# Mutating a minibinder against gamma-parvin

The target was gamma-parvin-like isoform X1 from Clupeocephala, possibly a single domain of it.

Target sequence: MADRGAEEEKGELGSRQGGERKMIIQSTSLNDPKLNKLKEVLVEWINKTLKVEHIVVRSLEEDLYDGLVFHHLLRRLADVHVHVEEIALSTDAQVRKLEVILTALNETLEMNEETVKWNVKLIHSRDLLATLHLLVAIARRFQPDLVLPPNVSVEVIQCEVTKSGVKADKQTEFITFQRSVKILLPY

Starting binder sequence: SEEEEIEEELEARADNNAYRQVLRAFRYLMFVAESDEELEEAEAAFARIGRMLGQISDQVDEGDTEIFRAIRRVRRLLRRIRRRSRARAQ

Every binding verdict here, like every structure, came from prediction rather than measurement.

## Step 1: Asn17→Pro

With Asn17→Pro engineered into helix 2, the binder was predicted to be a tighter partner than the starting design. Asparagine had hydrogen-bonded to target Tyr65, whereas proline only grazed target Leu89, and binder Gln55 gained a hydrogen bond to the backbone of target Ile87. Proline restricts its own backbone and may have steadied the start of the helix. This variant became the incumbent, the design to beat.

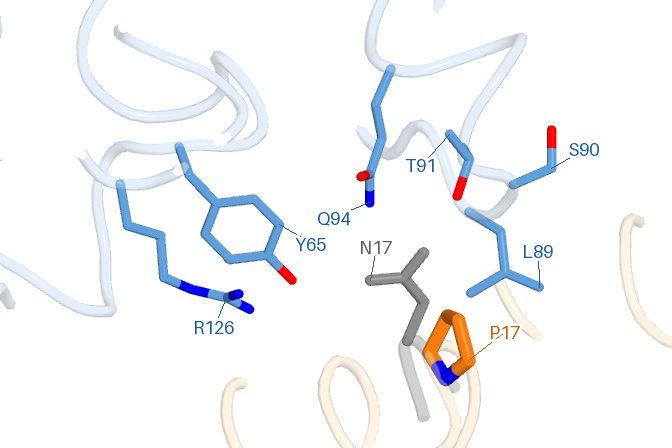
Asn17→Pro, with the old side chain gray, the new one orange and target residues, including Tyr65 and Leu89, blue. The close-ups each come from a single predicted structure, whose polar contacts are dashed; a bond that most other predictions lack is treated as absent in the text.

## Step 2: Gln59→Met

In silico, the Gln59→Met variant's affinity declined relative to the incumbent. In helix 3, glutamine had hydrogen-bonded to the backbone of target Ile87 and Leu89. Methionine still lay against Leu89 but lacked the amide for those bonds, a likely reason for the decline. The pose also shifted, and Gln59 stayed.

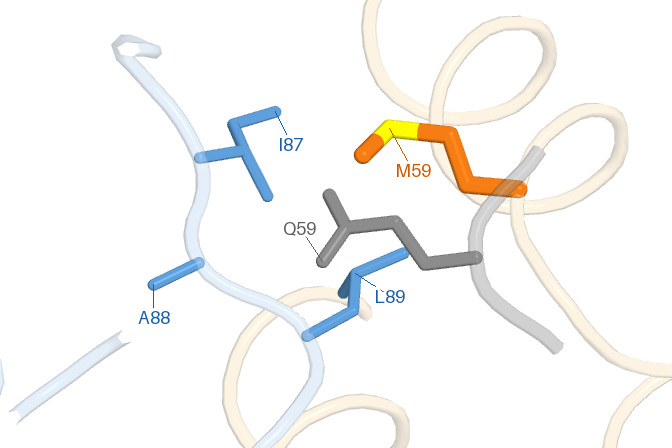
Gln59→Met beside target Ile87, Ala88 and Leu89.

## Step 3: Gln21→Asn

Gln21→Asn appeared highly detrimental to predicted binding. This helix 2 glutamine had hydrogen-bonded to target Asp66 and rested against target Ile87 and Leu89. Asparagine kept only the Ile87 contact, suggesting that the same amide on a shorter side chain could not span the site. The mutation was dropped.

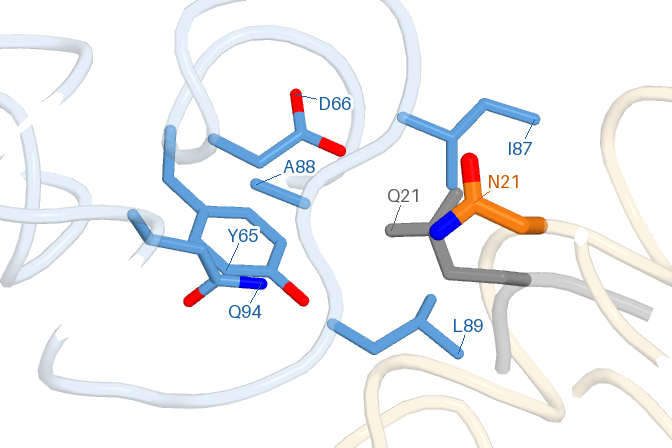
Gln21→Asn among target residues including Asp66, Ile87 and Leu89.

## Step 4: Arg24→Phe

Built into helix 2, Arg24→Phe was predicted to give the target a far looser partner. Arginine had formed a salt bridge with target Asp66, hydrogen-bonded to the backbone of target Asp63 and leaned on target Leu68. The variant could not be placed reliably and was discarded. An uncharged ring presumably suited this acidic loop poorly.

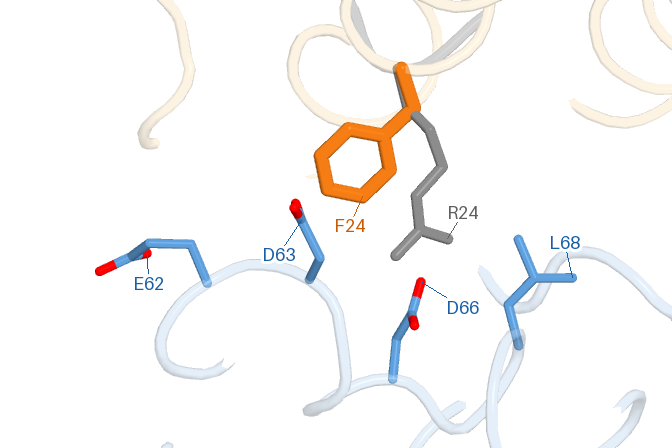
Arg24→Phe laid onto the earlier design's pose, near target Asp63, Asp66 and Leu68.

## Step 5: Arg27→Tyr

The Arg27→Tyr variant's computed affinity improved greatly over the incumbent. In helix 2, arginine had pressed against target Arg58, bringing two positive charges together. Tyrosine lay against both target Val56 and Arg58, probably relieving the repulsion while adding a broad packing surface.

The pose shifted too. Target Tyr65 gained hydrogen bonds from the backbone of binder Ala14 and Asp15 and contact with binder Pro17, while binder Gln21 let go of target Asp66 and Leu89. Asn17→Pro/Arg27→Tyr became the incumbent.

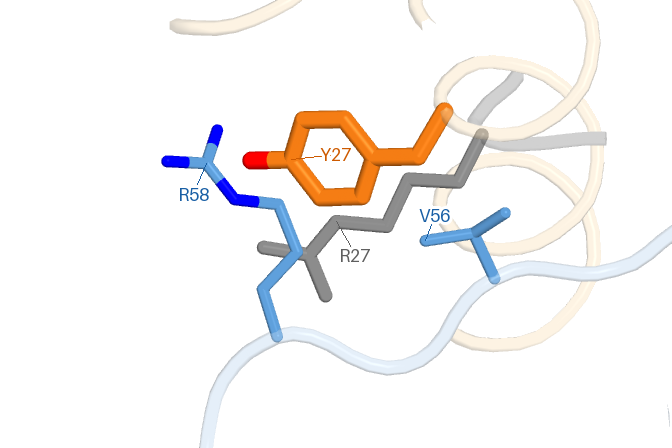
Arg27→Tyr beside target Val56 and Arg58, with the old binder laid onto the new pose.

## Step 6: Asn16→Gln

Asn16→Gln appeared very damaging to modelled binding and was not kept. This loop asparagine had only brushed target Tyr65 and Leu89, and glutamine made no lasting contact. However, binder Asp15 and Pro17 both lost contacts with target Tyr65, so the cost may have come indirectly, through the shape of the loop.

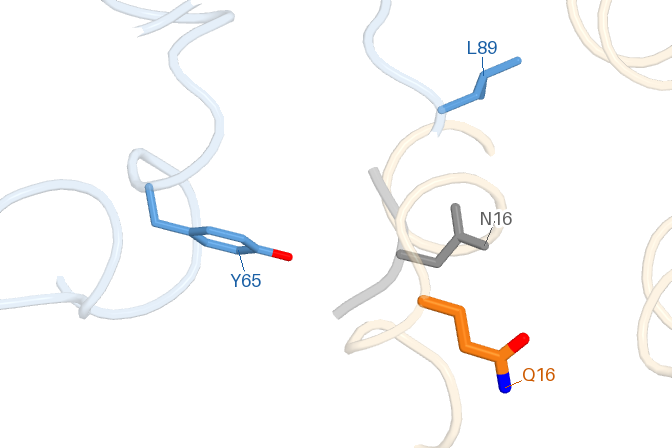
Asn16→Gln near target Tyr65 and Leu89.

## Step 7: Ala14→Asp

With Ala14→Asp in its loop, the binder was expected to be a much looser partner. The alanine backbone had hydrogen-bonded to target Tyr65, but aspartate found no stable contact. The pose moved, separating binder Pro17 from target Gln94. Either added charge or added bulk could have disturbed the loop, and the incumbent stood.

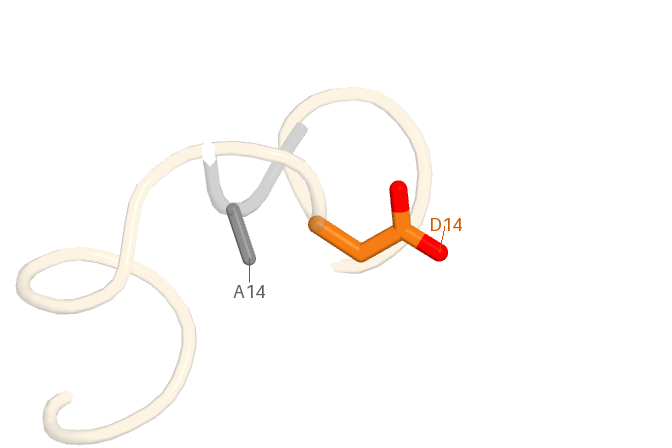
Ala14→Asp, with no target residue close enough to be drawn.

## Step 8: Ala14→Met

In silico, the Ala14→Met variant's affinity fell far below the incumbent's. The backbone bond to target Tyr65 vanished again, and the pose shifted similarly. Because a neutral side chain fared like a charged one, size or backbone preference seemed a better explanation than charge. Alanine was retained.

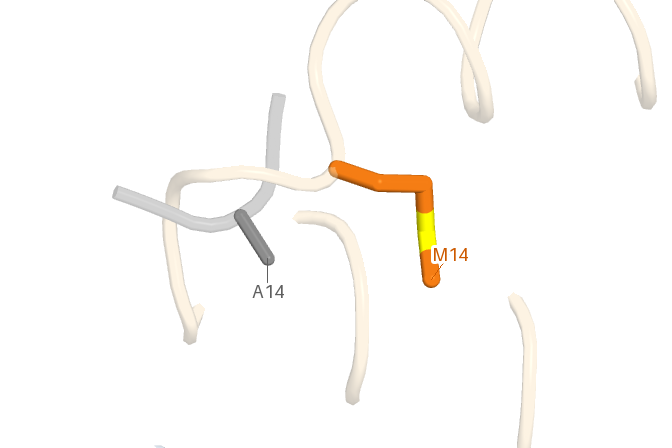
Ala14→Met, with no target residue within drawing range.

## Step 9: Asp15→Gly

Asp15→Gly appeared strongly detrimental to predicted binding. Glycine preserved this loop position's backbone hydrogen bond to target Tyr65 but gave up the salt bridge with target Arg126. As the pose shifted, binder Ala14 lost its own bond to that tyrosine. Lost charge and added flexibility may both have contributed, and Asp15 stayed.

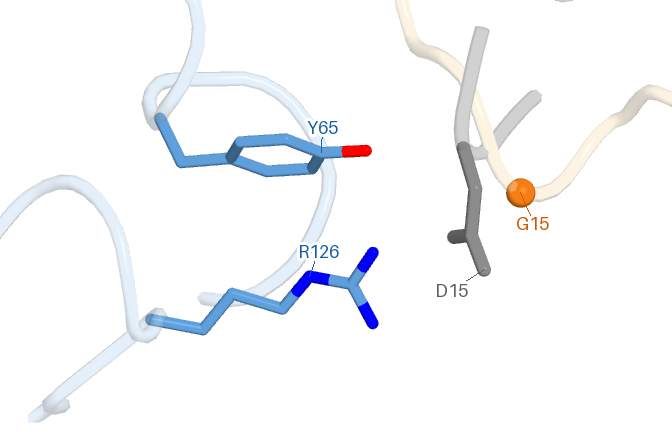
Asp15→Gly beside target Tyr65 and Arg126.

## Step 10: Glu41→Ser

Engineering Glu41→Ser into helix 3 was predicted to make a far looser partner. Glutamate had lain against target His54 and hydrogen-bonded to it, whereas serine scarcely reached it. The binder moved and its loop lost both backbone bonds to target Tyr65, suggesting that Glu41 helped set the overall pose. Serine was rejected.

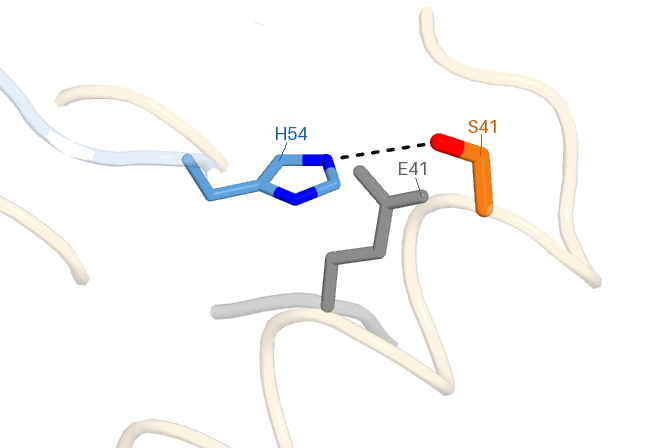
Glu41→Ser near target His54, with the old binder laid onto the new pose.

## Step 11: Arg24→Trp

The Arg24→Trp variant's computed affinity dropped steeply relative to the incumbent. Arginine now touched target Ile55 and shared a backbone hydrogen bond with target Val56, besides engaging target Asp63, Asp66 and Leu68. Tryptophan yielded no trustworthy pose and was discarded. As with phenylalanine, aromatic bulk apparently could not replace a flexible, positive hydrogen-bond donor.

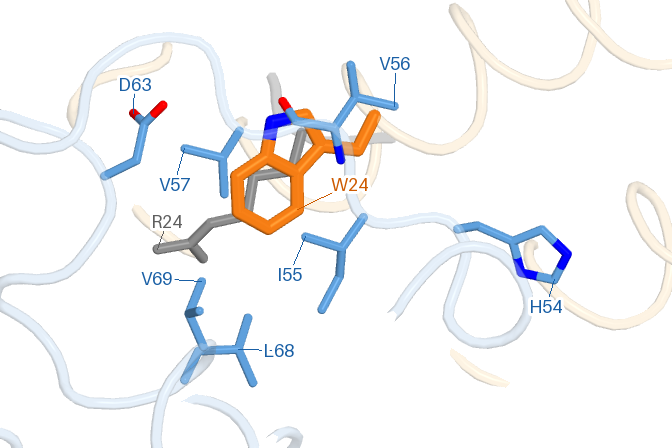
Arg24→Trp among target residues including Ile55, Val56, Asp63 and Leu68.

## Step 12: Ile49→Leu

Ile49→Leu appeared inconsequential for predicted binding. This helix 3 isoleucine had only skimmed target Ile87, and leucine made no persistent contact, consistent with a mild swap at the interface's edge. Binder Gln21 lost its hydrogen bond to target Glu86, and binder Leu53 its contact with target Ile87, at no evident cost. The incumbent remained.

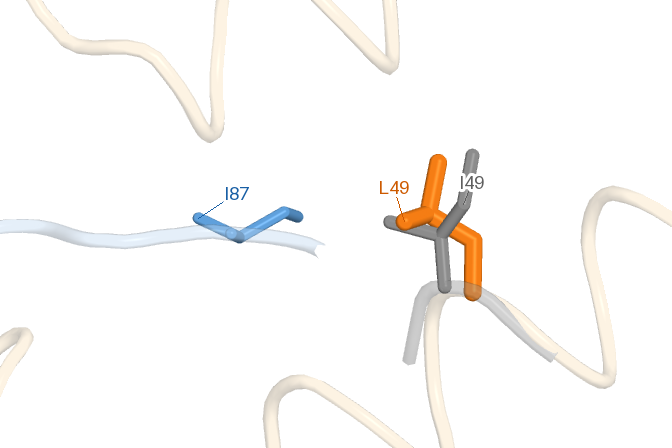
Ile49→Leu near target Ile87.

## Step 13: Glu41→Lys

Given Glu41→Lys, the binder was expected to hold the target far more loosely. Glutamate could accept a hydrogen bond from target His54, which a positively charged lysine side chain cannot do. That explanation remained tentative, since no dependable pose emerged. The mutation was not carried forward.

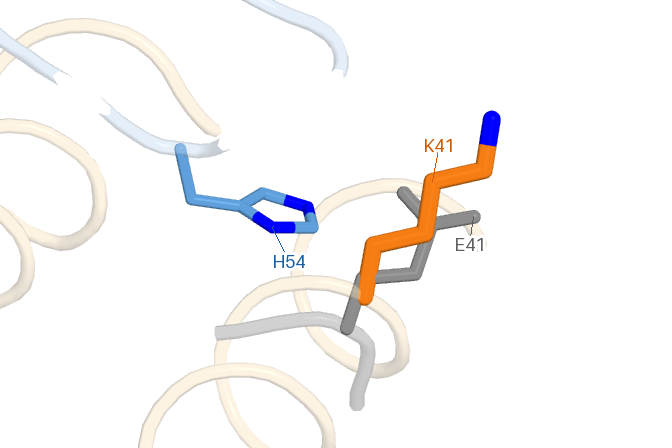
Glu41→Lys beside target His54.

## Step 14: Phe31→Trp

In silico, the Phe31→Trp variant's affinity declined sharply from the incumbent's. In helix 2, phenylalanine had rested on target Arg58, while tryptophan met target Lys51 and Val56 instead. The pose shifted, and binder Ala14, Asp15 and Pro17 lost contacts with target Tyr65. The larger ring seemed to fit at the expense of distant interactions, and Phe31 stayed.

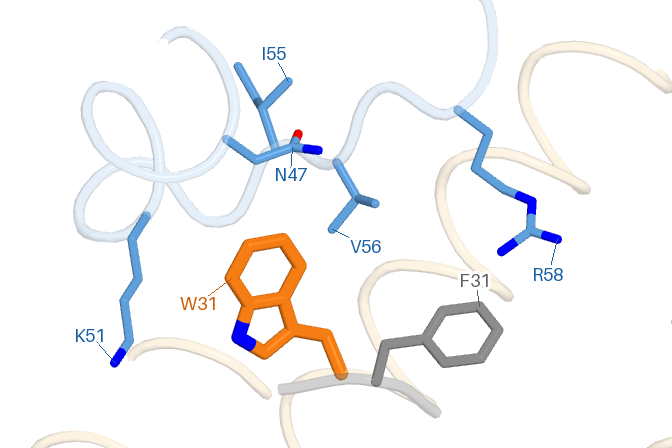
Phe31→Trp among target residues including Lys51, Val56 and Arg58.

## Step 15: Glu41→Asp

Glu41→Asp appeared severely detrimental to modelled binding and was dropped. Aspartate kept the charge but lost hold of target His54, and the shifted binder gave up its loop bonds to target Tyr65. Together with the serine and lysine results, this suggested that the position needed a hydrogen-bond acceptor with glutamate's reach.

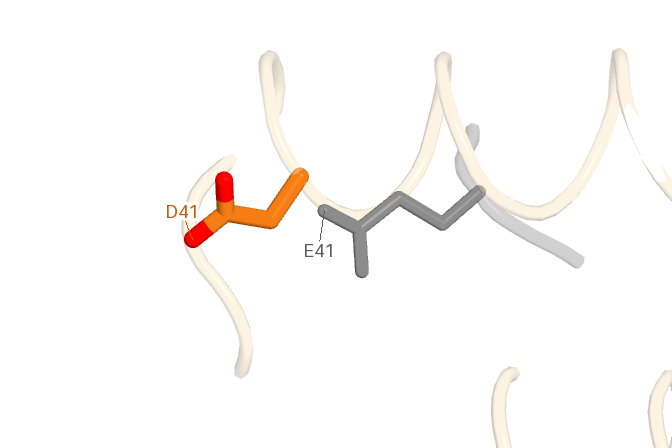
Glu41→Asp, with the old binder laid onto the new pose and no target residue near enough to draw.

## Step 16: Asp15→Trp

With Asp15→Trp in the binder's loop, the target was predicted to find a much looser partner. Like glycine, tryptophan kept the backbone bond to target Tyr65 but lost the salt bridge to target Arg126, and the pose moved. Similar results at opposite extremes of size pointed to the missing charge. The incumbent held.

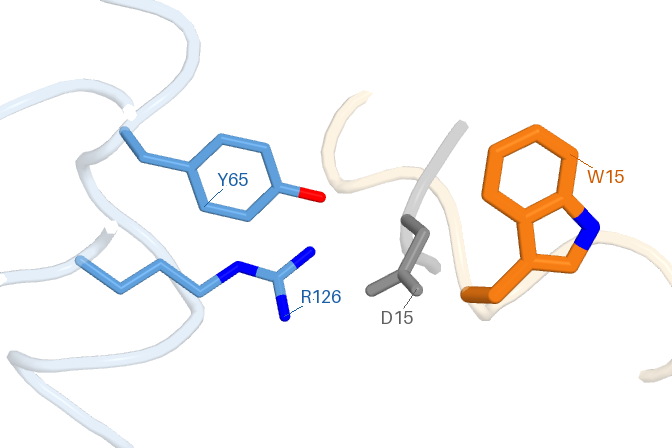
Asp15→Trp near target Tyr65 and Arg126.

## Step 17: Asp15→Leu

The Asp15→Leu variant's computed affinity declined relative to the incumbent. In a shifted pose, leucine made only glancing contact with target Tyr65 and offered no charge to target Arg126. All three replacements thus lost the salt bridge, although the contacts did not explain why leucine cost less than the others. Aspartate was kept.

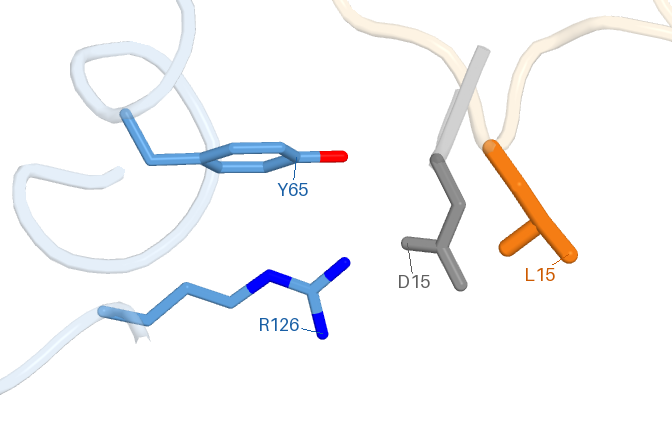
Asp15→Leu beside target Tyr65 and Arg126.

## The overall best: Asn17→Pro/Arg27→Tyr

The best design carried Asn17→Pro/Arg27→Tyr. Its predicted binding was far better than the starting design's, and its interface was modelled with confidence.

Final binder sequence: SEEEEIEEELEARADNPAYRQVLRAFYYLMFVAESDEELEEAEAAFARIGRMLGQISDQVDEGDTEIFRAIRRVRRLLRRIRRRSRARAQ

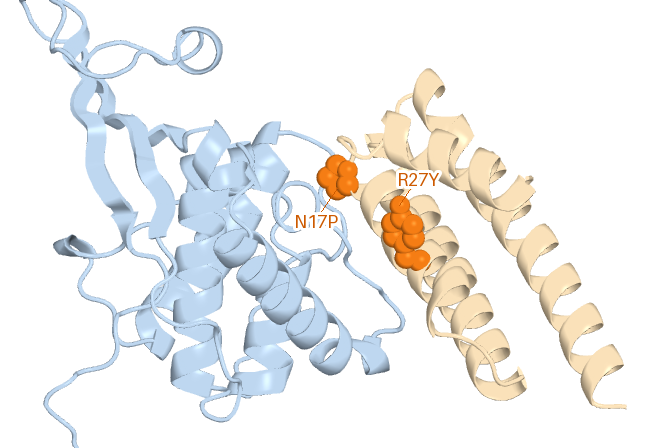
The whole final complex, with the target pale blue, the binder pale orange and the side chains from Asn17→Pro/Arg27→Tyr as orange spheres.

## What this target wanted from a binder

The predictions favored an interface centred on binder helix 2, with proline at position 17, the reach of glutamine at 21, and arginine at 24 facing target Asp63 and Asp66. Beside target Arg58, they preferred a neutral aromatic, tyrosine, to arginine at binder position 27, and phenylalanine to tryptophan at 31. Binder Arg20 and Tyr28 also met the target, at Glu62 and Asp63 and at His54 through Val56 respectively, but neither was varied.

In the binder's loop, the models favored a small Ala14, an unaltered Asn16 and an acidic Asp15, apparently to present the backbone to target Tyr65 and a negative charge to target Arg126. On helix 3, they favored long polar side chains: Glu41 for target His54 and, when tested in the earlier pose, Gln59 for the target backbone.

The changes to avoid, by these predictions, were aromatic rings at binder position 24, added bulk at 14, 16 or 31, loss of charge at 15, shorter side chains at 21 or 41, and charge reversal at 41. Even a difference of one methylene group could carry a large predicted cost.